# A nanobody against a Roadblock/LAMTOR2 domain protein

The target, a Roadblock/LAMTOR2 domain-containing protein from the TACK group: MLSAEEVKKLDEACDKLVEHPKVRFAGVINDRGNMVAGDIKTGIKLYDTDARRKMRFNELVLEHSMRKEDDEILGSISFIASKREKVLMISIPMGEHLIIISAEPDSSVSEITGLCGKLFGL

The starting nanobody: QVQLVESGGGSVQAGGSLRLSCAASGQTSSLRVMGWFRQAPGKEREGVAALKTSYGKTYYADSVKGRFTVSLDNAKNTVYLQMNSLKPEDTALYYCAASRLPFLGFGRPESFDYWGQGTQVTVSA

Folding the sequences together gives this model.
């Protein structure tokens, strides 16, 4: 269970992430797919319902978990990214949590993941 | 198990000011967001202002930016909405709302777990 101070630090990091011109949303989810910190850029509307977003979070947790079977051969996961016509989604492991970032589709994955590493101390 | 009680509503002429208060009681340590929604007759409930309880970042609807200020007194578990330069279109029933989830915008009233009874604000021309 995260302390109040840990939650504050995660919220601040998410807030700083959405200051990036291309980042639409940043959140941190636990291994059950529940968001424990997050921020959305002012003026941005999320594309989907709360229920659909929870399902996507569960899918991302499962995806990272299933792909860990290759860690002995391929090394640990740095991030998973999916690029769609309307959005770039990035998920980054952080202990038992995932950092979830939604960005404009023309964003630089390396720039955003680098910034994320600095803000969350990865 | 959180109760929210609004106060401070009333009638005022355009250009005037009002300050709304919302006292929270119960298991308030679980709250991550506190804020204000409003609903005018015949319209949908819309978000007005909110803040994160973790460190006080604030959010405003475009229609109220620069005129309204949301703030929190942690010691009293009370969120305030200072409304300045009021316009007739600000006339609405104002609701205090709170969530145990991080703030993800005003478009999802269903993600706010707790609601007050509402306090009426009427702004005459």
């Amino acid at each position: 269970m995260l302390s109040a101070e840990e939650v504050k630090k995660l919220d601040e990091a998410c807030d700083k992430l959405v200051e990036h011109p291309k980042v639409r949303f940043a959140g941190v989810i636990n291994d059950r797919g529940n968001m424990v910190a997050g921020d959305i850029k002012t003026g941005i509307k999320l594309y989907d319902t709360d229920a659909r977003r929870k399902m996507r979070f569960n899918e991302l947790v499962l995806e990272h978990s299933m792909r860990k079977e290759d860690d002995e051969i391929l090394g640990s996961i740095s991030f998973i990214a999916s690029k769609r016509e309307k959005v770039l989604m990035i998920s980054i492991p952080m202990g038992e949590h995932l950092i979830i970032i939604s960005a404009e589709p023309d964003s630089s994955v390396s720039e955003i993941t680098g910034l994320c590493g600095k803000l969350f101390g990865l | 198990q959180v109760q929210l009680v609004e106060s401070g509503g009333g009638s005022v002429q355009a250009g005037g000011s009002l300050r709304l208060s919302c006292a929270a009681s119960g298991q308030t340590s679980s709250l991550r967001v506190m804020g204000w929604f409003r609903q005018a007759p015949g319209k949908e409930r819309e978000g007005v202002a909110a803040l994160k309880t973790s460190y006080g970042k604030t959010y405003y609807a475009d229609s109220v930016k620069g005129r309204f200020t949301v703030s929190l007194d942690n010691a009293k578990n009370t969120v305030y909405l200072q409304m300045n330069s009021l316009k007739p279109e600000d006339t609405a029933l104002y609701y205090c709302a709170a969530s145990r989830l991080p703030f993800l915008g005003f478009g999802r009233p269903e993600s706010f777990d707790y609601w007050g009874q509402g306090t009426q604000v009427t702004v005459s021309a």

The site spans a helix carrying the target's D11 and D15, strands including F25 and V36 to I40, loops holding M35 and K41 to L46, and helical D50 and R53. Residues are numbered sequentially along each chain, not by an antibody scheme. All structures and binding outcomes here are computed, and none is measured.

Every replacement is in the nanobody. Each mutant is built from and compared with the current lead, initially the starting design.

## CDR3 and its surroundings

What happens with R32S, L104F and S111T together? The mutant is computed to be strongly unfavorable and has no reliable pose. In the lead, R32 of CDR1 forms a salt bridge with target D11, while L104 of CDR3 rests against target F25, M35 and L46. Losing the charge or crowding that hydrophobic patch could be responsible.

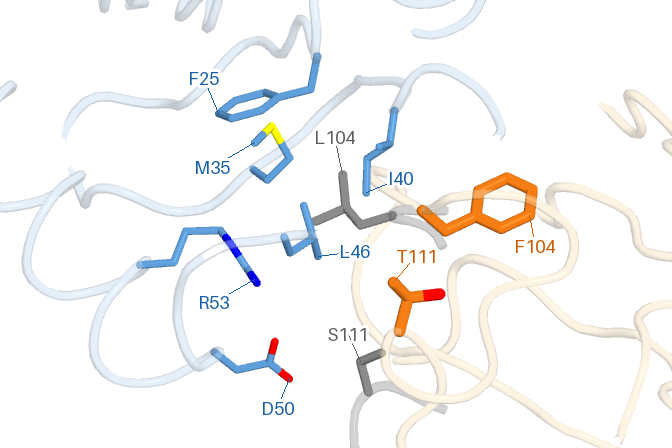
L104F and S111T near target F25, M35 and L46, with old side chains gray, new ones orange and target residues blue. Throughout, dashed lines are the polar contacts of just the one model drawn; the discussion ignores those that don't recur across predictions.

How do S54N, P102A and L104I fare? They come out far behind in the prediction, without a dependable pose. The lead's S54 hydrogen-bonds to target D11, and its P102 lies against target M35, V36 and A37. Proline also stiffens a loop, which alanine cannot do, but no single replacement can be blamed.

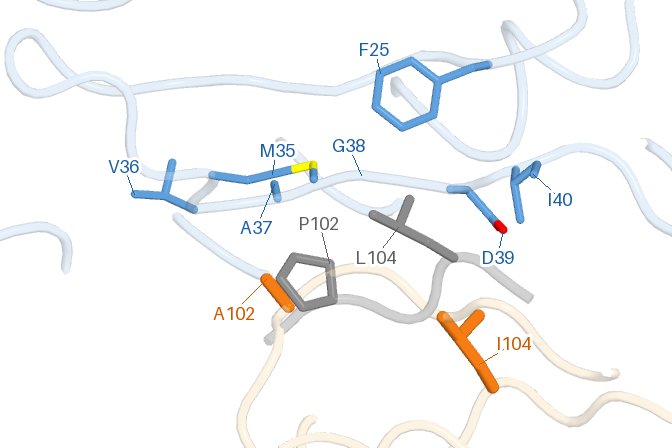
P102A and L104I beside target F25, M35, V36 and A37.

What does S111N do? It leaves predicted binding about the same and is not kept. Serine here in CDR3 has no steady partner, and asparagine only grazes target D50.

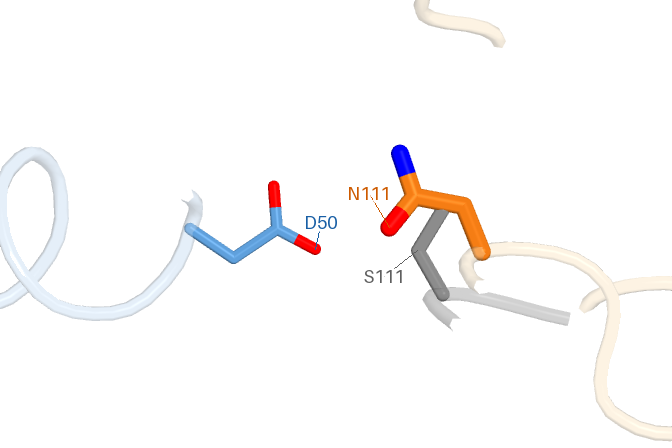
S111N near target D50.

## The acidic patch

What follows from R32G, K52L and S54G? They are expected to hurt badly, and the model cannot place the mutant with confidence. In the lead, all three positions engage target D11, and K52 of CDR2 also bonds to target D39 and the G38 backbone. Glycine and leucine side chains offer these groups neither charge nor hydrogen bonds.

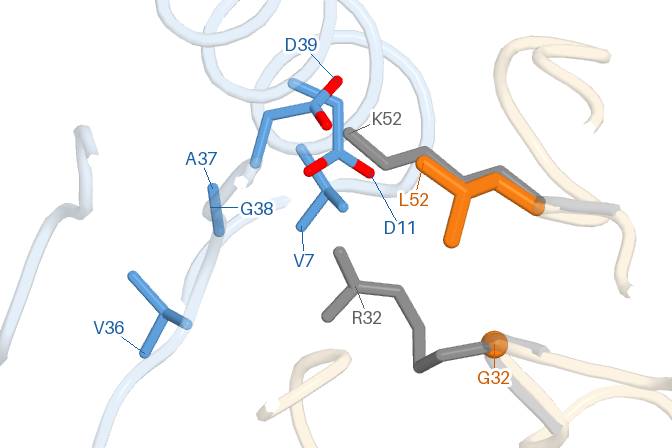
K52L and R32G, laid onto the earlier pose, near target D11, G38 and D39.

And R32N, K57S and L104R? The prediction puts this mutant far behind, with no settled pose. It gives up the salt bridges from R32 to target D11 and from K57 to target D15 and D39, and puts a charge where leucine meets a hydrophobic surface. Any of these might contribute.

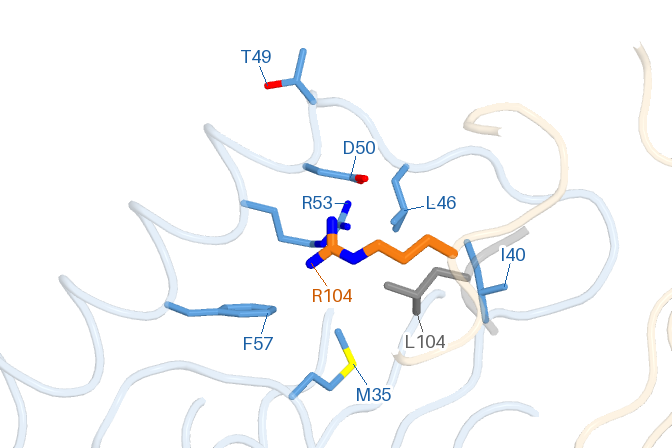
L104R, laid onto the earlier pose, near target M35, L46 and R53.

## Side chains along CDR3

How does E110D compare? It is computed to be roughly neutral, so the lead stays. Neither acid makes steady contact with the target, which probably explains why side-chain length matters little.

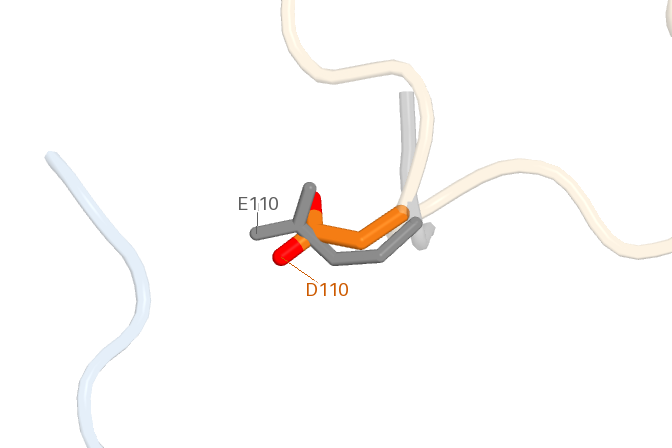
E110D, with the old binder laid onto the new pose and no target residue close enough to draw.

What about F103I? It comes out about level in the prediction and is set aside. Both side chains merely brush target G38 and D39. Elsewhere, the binder's K52 and K57 lose their salt bridges to target D39, while L104 gains packing and the G105 backbone gains a hydrogen bond there. These changes may offset each other.

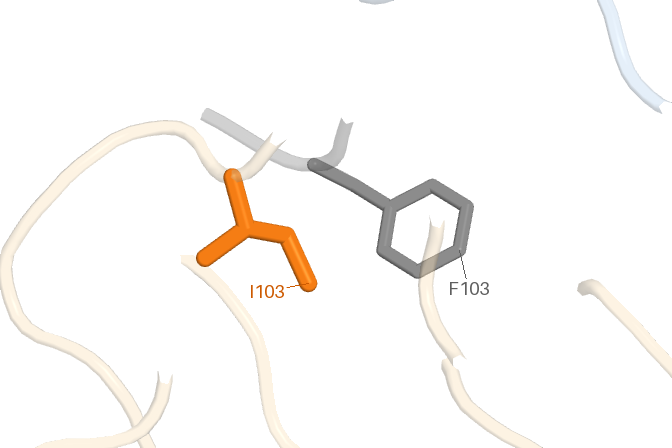
F103I, with no target residue close enough to draw.

## CDR2 and the target's helix

What is the effect of K52H, S54F and Y55T? It is computed to be very unfavorable, and the pose becomes uncertain. The lead's Y55 lies along target K8, D11, E12 and D15, a stretch too long for threonine to cover. Mostly uncharged histidine is also a doubtful substitute for lysine, and phenylalanine lacks serine's hydroxyl.

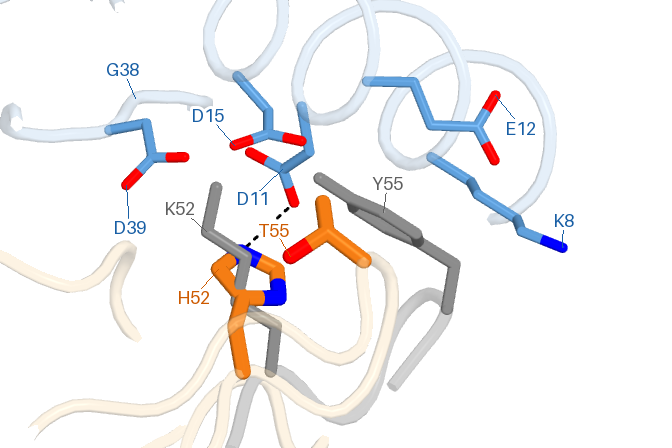
Y55T and K52H near target K8, D11, D15 and D39.

Where do K52D, F103Y and S111I leave the design? They leave it far behind in the prediction, with no trustworthy pose. Aspartate puts a negative charge where lysine pairs with target D11 and D39. Repulsion is a plausible cause, though the other replacements are not tested alone.

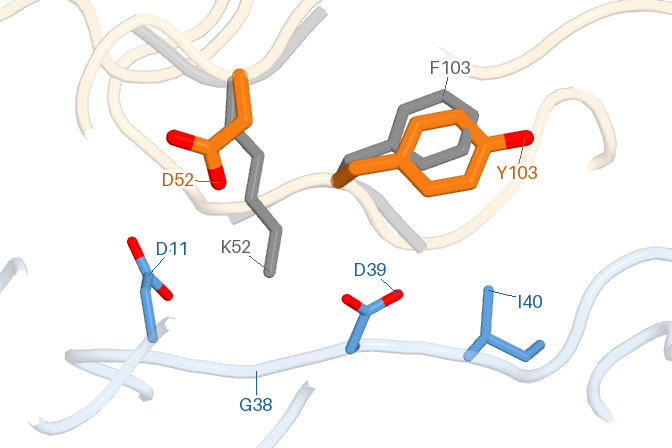
K52D and F103Y, laid onto the earlier pose, near target D11, D39 and I40.

How does the combination R32Y, K57R and P102S perform? A large loss is predicted, and no convincing pose emerges. Tyrosine cannot reproduce the salt bridge from R32 to target D11, and polar serine replaces the proline ring that sits against target M35 to A37.

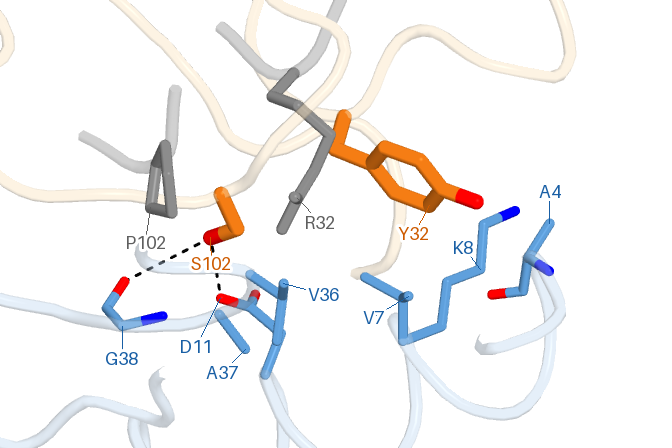
P102S and R32Y near target D11, V36 and A37.

What about K57R alone? It is expected to hurt and is dropped. Lysine forms salt bridges with target D15 and D39, whereas arginine only skims D15, so shape seems to matter as well as charge. The loss is smaller than in the previous mutant, suggesting that R32Y, P102S or both add harm there.

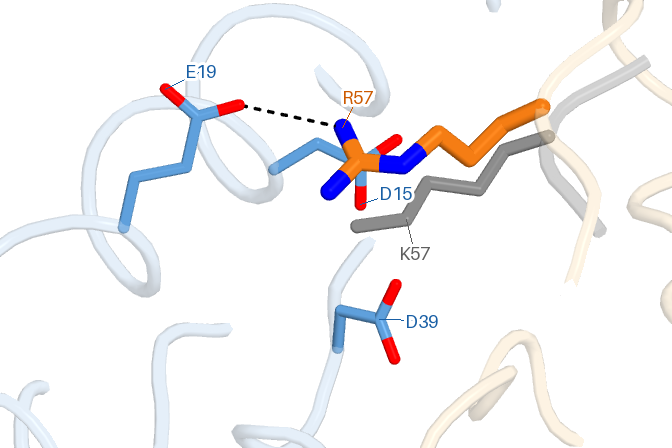
K57R near target D15, E19 and D39.

## Around target D39 and the adjoining loop

What do G107I, R108Y and S111L do together? They come out ahead in the prediction, and this mutant becomes the current lead. R108 has a salt bridge to target D50 but also sits near the like-charged target R53. Tyrosine instead lies against target K45 and hydrogen-bonds to the L46 backbone.

The pose shifts, bringing the binder's F103 against target F25, M35 and G38, while its K57 and Y59 lose their bonds to target D39. I107 and L111 make no steady contact here but might shape the loop, so the credit belongs to the group.

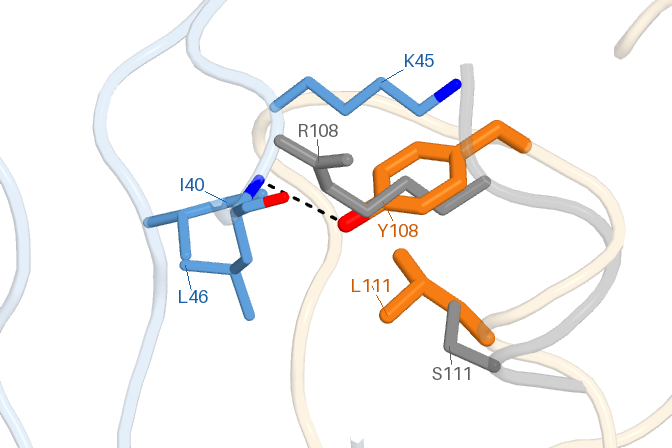
R108Y and S111L near target I40, K45 and L46, with the old binder laid onto the new pose.

How do R32N, F103L and Y108R fare? They are computed to be unfavorable and are not kept. Leucine lacks the contacts F103 makes with target I40 and L46, and arginine finds no steady partner in place of tyrosine's. The pose moves, and the binder's K52 loses its salt bridges to target D15 and D39. Position 32 makes little contact either way, so the CDR3 replacements are the likelier cause.

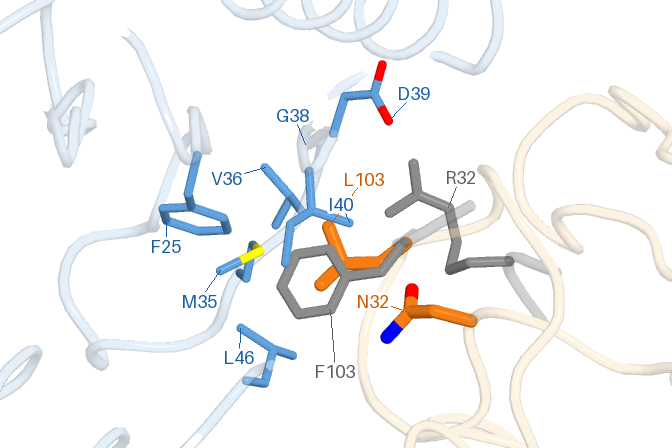
F103L and R32N near target F25, M35, I40 and L46.

What does K52T do? It is expected to hurt severely, leaving no credible pose. In the current lead, this lysine pairs with target D11, D15 and D39 and hydrogen-bonds to the G38 backbone. Short, neutral threonine presumably cannot hold that acidic cluster, which fits the large predicted loss in every mutant lacking K52.

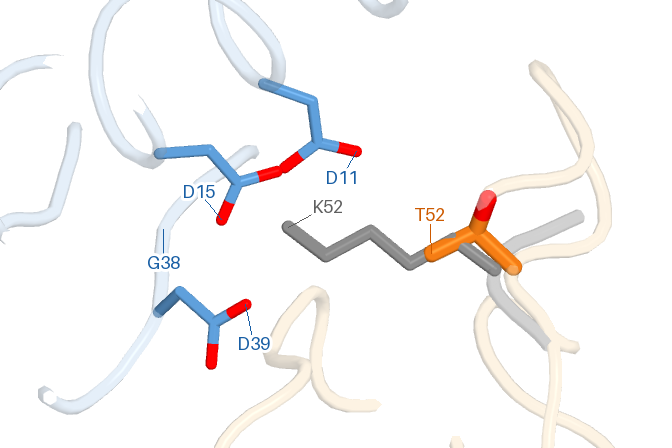
K52T, laid onto the earlier pose, near target D11, D15 and D39.

What is the result of G105L? It is computed to be favorable and is carried into the lead. Leucine keeps glycine's backbone hydrogen bond to target D39, gives up the one to G43, and adds packing against D39. Elsewhere, the binder's R32 gains a bond to the target's M35 backbone, while K52 loses target D15 and S54 trades its bond to target D11 for contact with V7. Added packing may explain the gain, as may a stiffer loop.

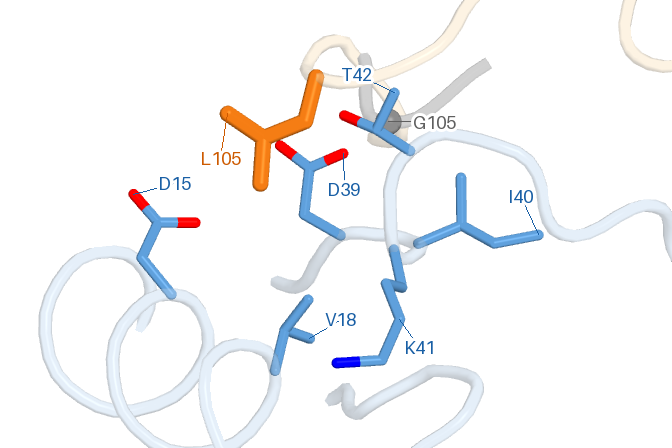
G105L near target V18, D39 and K41.

And F106W? Predicted binding hardly changes, and phenylalanine stays. Both rings lie on target T42, G43 and I44. Tryptophan also reaches K45, without evident benefit.

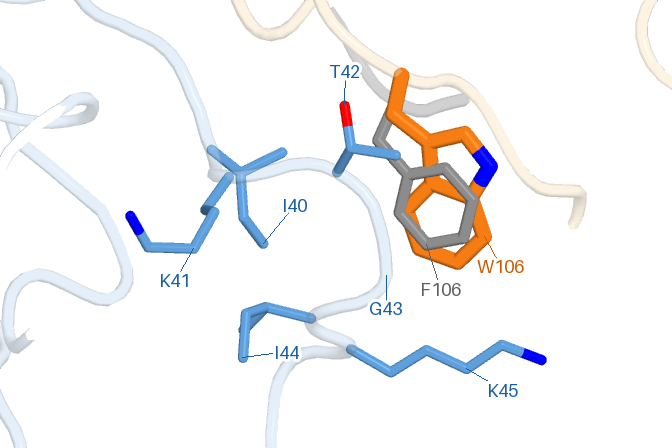
F106W beside target T42, G43, I44 and K45.

## The whole interface

The best design carries G105L, G107I, R108Y and S111L. It comes out far ahead of the start in the prediction, with a confidently modelled interface.

Its sequence: QVQLVESGGGSVQAGGSLRLSCAASGQTSSLRVMGWFRQAPGKEREGVAALKTSYGKTYYADSVKGRFTVSLDNAKNTVYLQMNSLKPEDTALYYCAASRLPFLLFIYPELFDYWGQGTQVTVSA

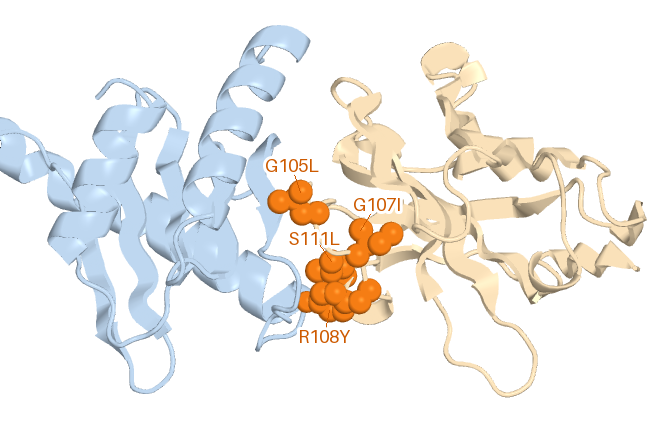
The final complex, with the target pale blue, the binder pale orange and the side chains that differ from the start as orange spheres.

The predictions favor positive charge facing the target's acidic patch: binder K52 between D11 and D39, and lysine rather than arginine at binder position 57, facing D15. Beside them, binder Y55 covers the helix.

Along CDR3, they favor hydrophobic and aromatic side chains. The binder's P102 sits on target M35 to G38, F103 spans target F25, M35, I40 and L46, and L105 covers target D39. Either tested aromatic at binder position 106 suits the target's loop. Binder Y108 and L111 end up against target K45 and L46 respectively, though their benefit appears only as a group with I107.

The clearest thing to avoid is losing K52. Mutants that replace R32 or P102 are also all predicted to be worse, but always alongside other replacements, so those cautions are less certain.